The target was a GNAT family N-acetyltransferase from Eubacteriales.

Target sequence: MEIRQLNMQNEKEIMEIIKDAFAVDPWYDNWDDEEIFHLYILDVIGNVNSLALGLYEGNELVGVSLGRLKHWFNGTEYCIDDFCIRSSCQGKGAGSLFLKMLRVYGRRKNYKKITLRTKRTASAYEFYKKNGFREIEEDVFFSMECNI

Starting binder sequence: RIVYFDATINSDDEDDEFEVIYLMMELMTAQMEAEGESELTAIVTITANDPDGDETIRVWRLTIRRDDDGELTIRVRRL

The two are predicted to dock like this:
Amino acid sequence: MEIRQLNMQNEKEIMEIIKDAFAVDPWYDNWDDEEIFHLYILDVIGNVNSLALGLYEGNELVGVSLGRLKHWFNGTEYCIDDFCIRSSCQGKGAGSLFLKMLRVYGRRKNYKKITLRTKRTASAYEFYKKNGFREIEEDVFFSMECNI
Amino acid sequence: RIVYFDATINSDDEDDEFEVIYLMMELMTAQMEAEGESELTAIVTITANDPDGDETIRVWRLTIRRDDDGELTIRVRRL
Repeated sequence: MEIRQLNMQNEKEIMEIIKDAFAVDPWYDNWDDEEIFHLYILDVIGNVNSLALGLYEGNELVGVSLGRLKHWFNGTEYCIDDFCIRSSCQGKGAGSLFLKMLRVYGRRKNYKKITLRTKRTASAYEFYKKNGFREIEEDVFFSMECNI
Repeated sequence: RIVYFDATINSDDEDDEFEVIYLMMELMTAQMEAEGESELTAIVTITANDPDGDETIRVWRLTIRRDDDGELTIRVRRL
């Protein structure tokens, strides 16, 4: 397996993996509107500070880490927006291996840390803890509805 | 160049094997920094002891390379 950088030339492959990984239980994400999905891909990988990384088995894209660099005063952080493995490759340790490769990648790029968000009730919560992520308890995430 | 690592684990859990792979990659990056190397390949032999007494041997090839533009390639392959 190999890590490679992704860009908009990989949009179709990225969309396929995201639909495959999140269209089922427990997420049931609906990406049937391809125009909205294209805009989403642009939002996550089309920015000057975007860092999109693919896990490859030969020439096949089997996983993605789609994120942003945050150049903070005390170091650069890699903030992951989406992390997923193709469903056919799940349960074979590919996700754990990819996170370990990303940790080395971040060290070699001199990133201070890698961050992400997940639900505490999701199966991914234990997966990230097992792979060296520590829960940040001192921070909260707020939202405010605009259309209600 | 190629370096050789041997490790033994008392588990059949793939996550324990991947933790060894991670530690070897950390050693590779430290060596590349210390010696100013742009590429390093490691052959890692892992002996896994099953609680039932079975022994499994797995060999991995790890490659870390930085090109002239600073682009980083990381490859992990089971042999």

All structures and binding outcomes described here were predicted by computation, and none was measured.

## Mutant 1

F18D with I74K was expected to give a weaker binder than the starting design. The binder's Phe18, in helix 1, had rested against target Gly93, Leu97 and Lys100, and its Ile74, in strand 4, against target Met101, Val104 and Tyr105. Both substitutions put charges into largely nonpolar sites, which may explain why no reliable complex emerged.

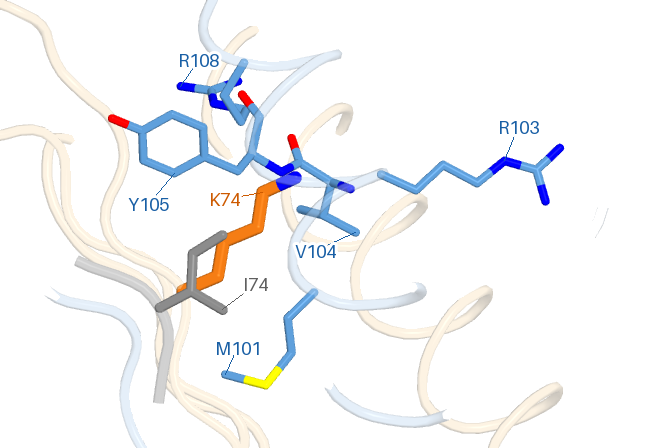
I74K overlaid on the earlier pose near Met101, Val104 and Tyr105, with the old side chain gray, the new one orange and target residues blue. These views use one predicted model apiece and draw its polar contacts as dashes; the text counts only contacts that most of the models share.

## Mutant 2

The predicted effect of E19Q and L72K was negative. Binder Glu19 had formed a salt bridge with target Lys100, while Leu72 lay against target Tyr105, Arg108 and Lys109. The mutant could not be placed confidently, plausibly because it removed one attraction and set a lysine among positive charges.

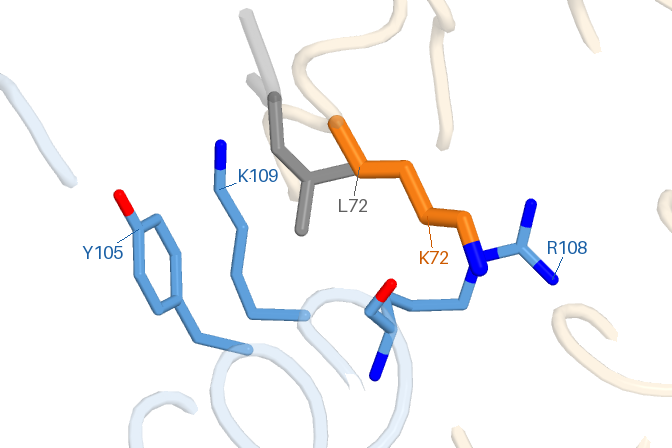
L72K overlaid on the earlier pose beside target Tyr105, Arg108 and Lys109.

## Mutant 3

Y22F and T73E were disfavored by the calculation. Binder Tyr22 had contacted target Lys100, Arg103 and Val104, hydrogen-bonding to the arginine, and Thr73 had touched target Glu2. The binding mode became uncertain. Phenylalanine lacks tyrosine's hydroxyl, and the new glutamate may have repelled Glu2.

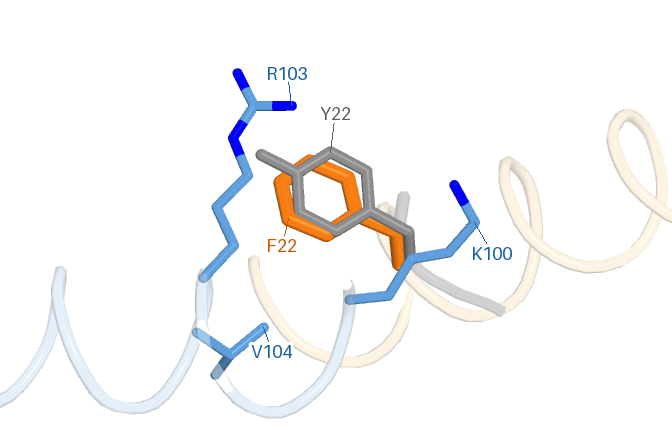
Y22F with target Lys100, Arg103 and Val104.

## Mutant 4

Combining E26F and T29I had a negative predicted effect. In helix 1, Glu26 had paired with target Arg107, and Thr29 had leaned on target Arg108. No dependable pose remained, perhaps because the salt bridge was forfeited or the larger side chains crowded the arginines.

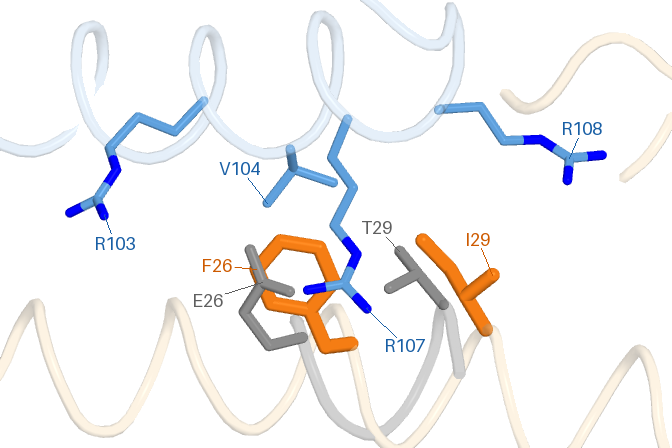
E26F and T29I near target Arg107 and Arg108.

## Mutant 5

With E19Q and I74N, the design was expected to bind more weakly. Binder residue 19 again lost the charge that had attracted target Lys100, and polar asparagine seemed a poor match for target Met101, Val104 and Tyr105. The pose was unresolved, and either substitution could have been responsible.

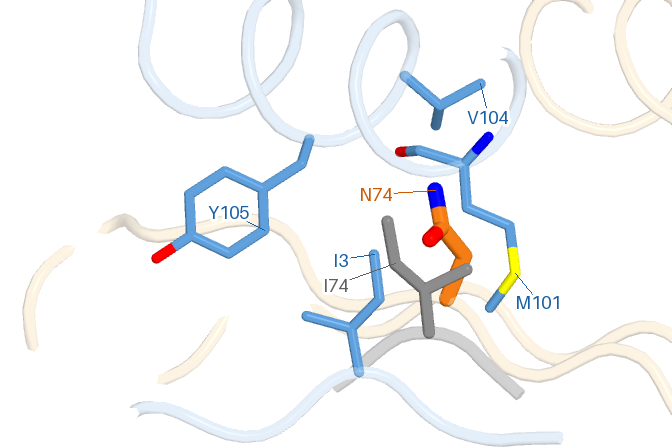
I74N overlaid on the earlier pose near target Ile3, Met101, Val104 and Tyr105.

## Mutant 6

The calculation disfavored R75N and V76L. Binder Arg75 had formed a salt bridge with target Glu2. Val76 had hydrogen-bonded to target Met1, backbone to backbone, and nestled against Leu97 and Met101. Losing the charge, or exchanging strand-friendly valine for longer leucine, might account for the lack of a convincing complex.

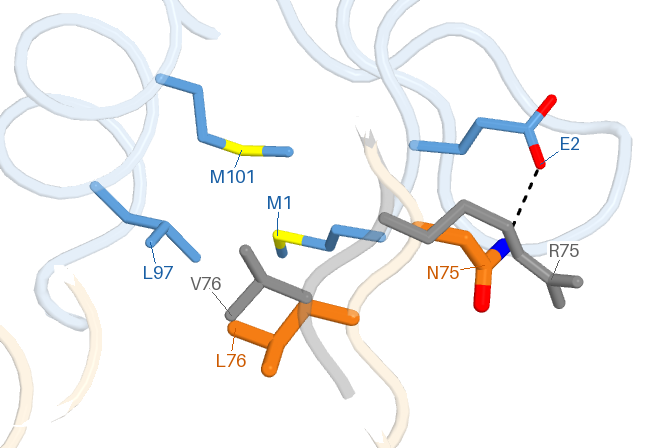
R75N and V76L with target Met1, Glu2, Leu97 and Met101.

## Mutant 7

A weaker binder was expected from I74M and R77W. Besides its nonpolar contacts, binder Ile74 had paired its backbone with target Ile3, whereas Arg77 had only grazed target Met1. Flexible methionine may have supported the strand less well, or tryptophan may have been too bulky, but the uncertain pose left this open.

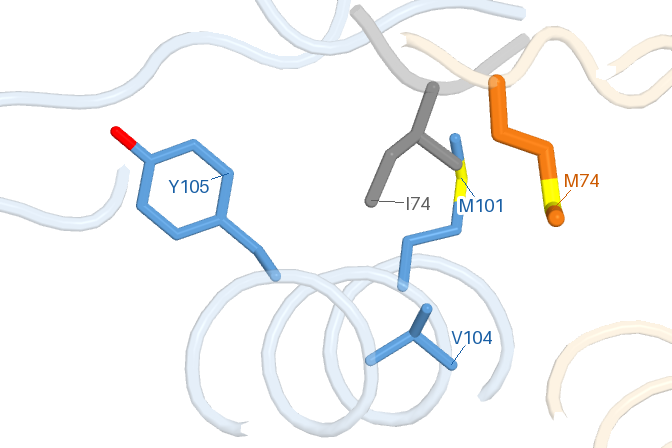
I74M against target Met101, Val104 and Tyr105.

## Mutant 8

D15E and F18Y had a positive predicted effect, and this mutant became the best design so far. Binder Asp15 had formed a salt bridge with target Lys130. The longer Glu15 instead paired with Lys100 and hydrogen-bonded to Ser96, while Tyr18 retained the ring's contacts with Gly93, Leu97 and Lys100.

Elsewhere, binder Glu33 gained a salt bridge to target Arg107, and Met25 lost touch with Lys100. The added polar contacts plausibly helped, although neither substitution was tested alone. Both were carried forward.

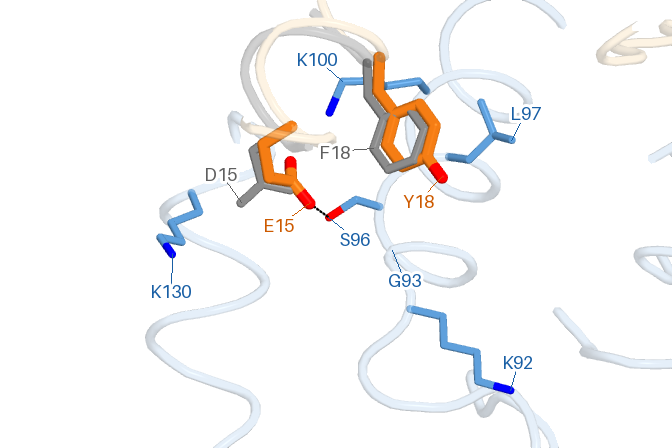
D15E and F18Y among target Gly93, Ser96, Leu97, Lys100 and Lys130.

## Mutant 9

The predicted effect of Y22E and T29V was about neutral, so mutant 8 remained the best design so far. Binder Glu22 still touched target Lys100, gave up Val104, and replaced the hydrogen bond to Arg103 with a salt bridge. Val29 contacted target Arg107 and Arg108, as threonine had. Charge pairing may have compensated for the missing ring.

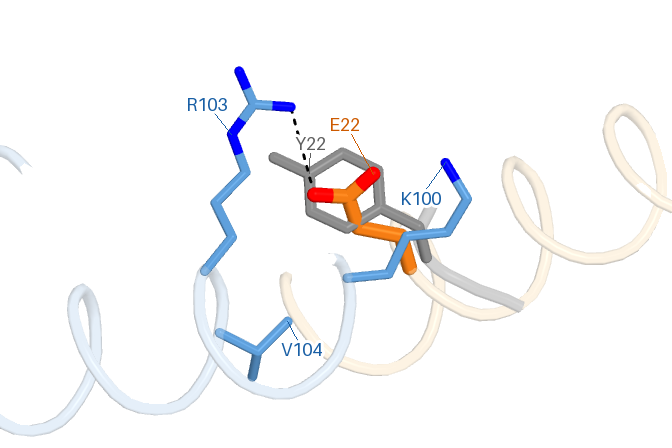
Y22E facing target Lys100, Arg103 and Val104.

## Mutant 10

E19I together with R75Q was disfavored by the calculation. Binder Glu19 had by now been touching target Lys100 without a salt bridge, while Arg75 still paired with target Glu2. Each substitution removed a charge complementary to its neighbor, a possible reason why no clear binding mode was found.

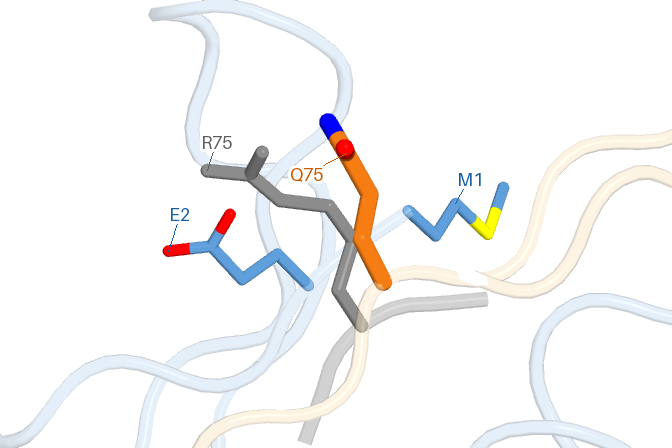
R75Q next to target Met1 and Glu2.

## Mutant 11

The mutant carrying Y18M and E37K was expected to be a much weaker binder, and its placement was unreliable. Methionine may have covered target Gly93, Leu97 and Lys100 less well than the flat ring of Tyr18. Binder Glu37, in a loop, had only skimmed target Arg108, but lysine there could have introduced repulsion.

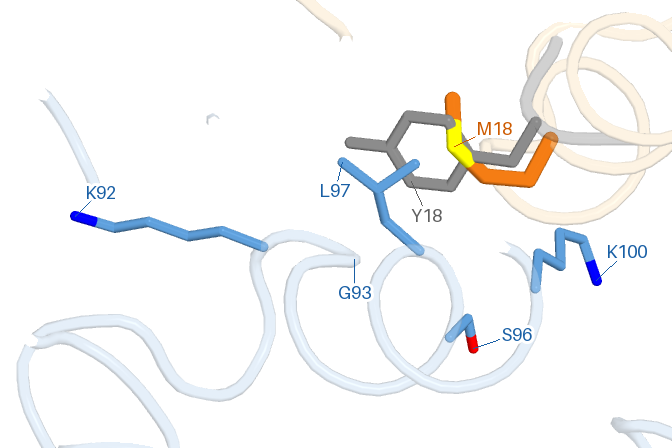
Y18M near target Gly93, Leu97 and Lys100.

## Mutant 12

For E15D and E19R, the predicted effect was strongly negative. Restoring the shorter aspartate put Glu15's bonds to target Ser96 and Lys100 at risk, and arginine brought positive charge to a position that had touched Lys100. Since the starting design had tolerated Asp15, repulsion seemed the likelier reason that no credible pose survived.

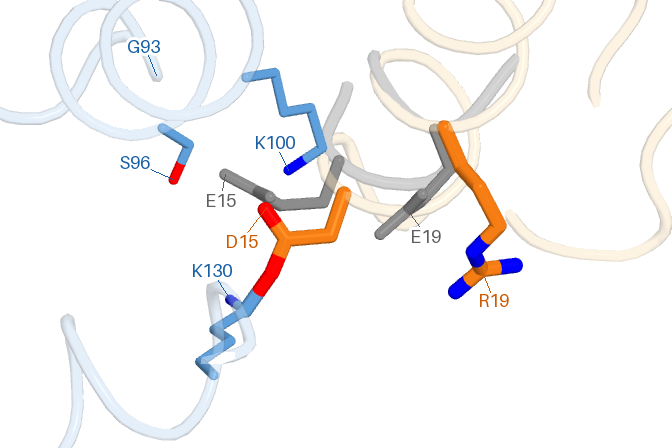
E15D and E19R near target Ser96, Lys100 and Lys130.

## Mutant 13

E26D and I74L were expected to weaken binding relative to mutant 8. Binder Glu26 had paired with target Arg107, and Ile74 had sat against target Val104 and Tyr105. Both substitutions preserved chemical character, yet the complex became uncertain, suggesting that reach or branching mattered at one site at least.

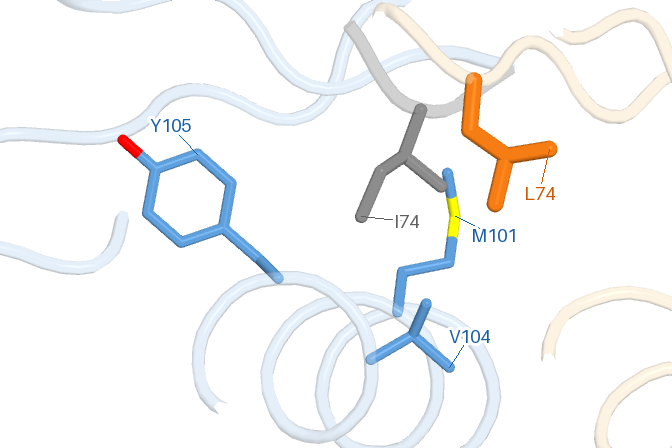
I74L beside target Met101, Val104 and Tyr105.

## Mutant 14

The calculation strongly disfavored Y22F with E33F. Binder residue 22 again lost the hydroxyl available to target Arg103, and residue 33 lost the carboxylate that had bridged target Arg107 and Arg108. No pose could be trusted, but two nonpolar rings were probably poor replacements for these polar partners.

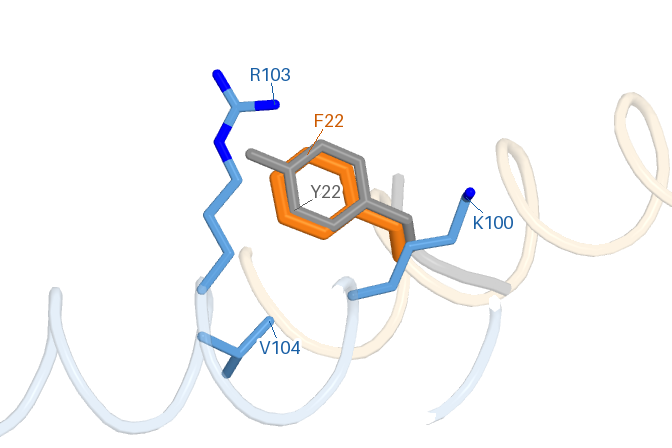
Y22F alongside target Lys100, Arg103 and Val104.

## Mutant 15

A far weaker binder was expected from E33H and V76P. Mostly neutral histidine was unlikely to reproduce Glu33's salt bridges to target Arg107 and Arg108. Proline lacks an amide hydrogen and distorts strands, so it may have broken the backbone pairing between binder residue 76 and target Met1. The binding geometry was left undetermined.

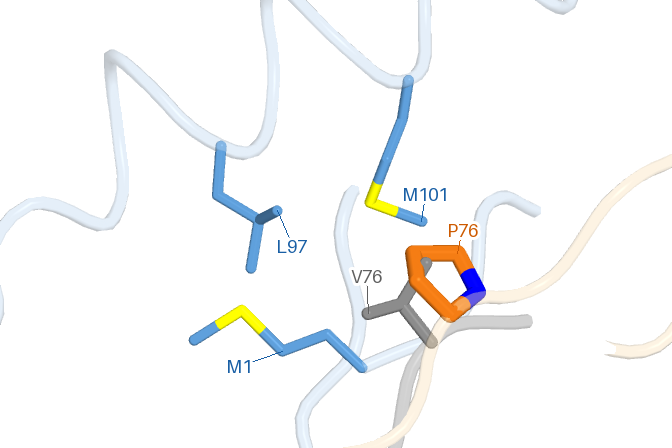
V76P overlaid on the earlier pose near target Met1, Leu97 and Met101.

## Mutant 16

T29V and R66E were strongly favored by the calculation, making this the best design so far. Binder Val29 kept threonine's contacts with target Arg107 and Arg108. In strand 3, Arg66 had made only glancing contact with Arg108, a like charge, whereas Glu66 formed salt bridges with both Arg108 and Lys109. Binder Glu37 also gained a hydrogen bond to Arg108 involving the backbone.

The charge reversal probably supplied most of the gain, since T29V added no contacts and had been part of the neutral mutant 9, but neither substitution was isolated.

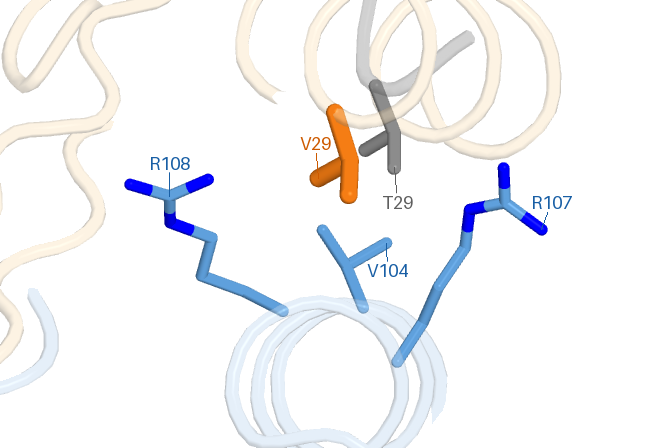
T29V with target Val104, Arg107 and Arg108.

## The final design

Mutant 16, carrying D15E, F18Y, T29V and R66E, was the best overall. Its interface was modelled confidently, and it was expected to be a much stronger binder than the starting design.

Final binder sequence: RIVYFDATINSDDEEDEYEVIYLMMELMVAQMEAEGESELTAIVTITANDPDGDETIRVWRLTIREDDDGELTIRVRRL

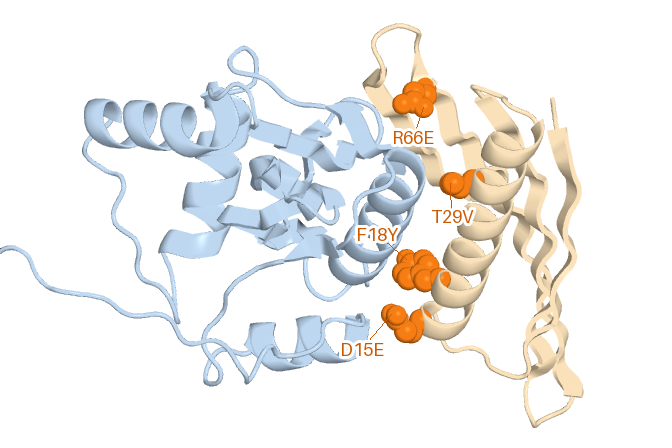
The final complex, with the target pale blue, the binder pale orange and side chains that differ from the start shown as orange spheres.

## What the target wanted from a binder

The predictions favored acidic side chains facing the target's basic helix: binder Glu15 at Lys100, Glu26 and Glu33 at Arg107, and Glu66 at Arg108 and Lys109. They also favored an aromatic ring at position 18, over target Gly93 and Leu97, and a polar partner for Arg103 at position 22, either tyrosine or glutamate.

Along strand 4, the preferred design kept binder Ile74 and Val76 paired with the backbone of target Ile3 and Met1, and Arg75 beside Glu2. Together with binder Met25 and Leu72, these two branched residues covered the nonpolar patch of target Leu97, Met101, Val104 and Tyr105.

The calculations argued against positive charge near the basic helix, loss of Glu19 or the other interfacial glutamates, proline in the pairing strand, and even conservative replacement of Ile74 or Val76. Because every mutant carried two substitutions, these preferences remained inferences for any single position.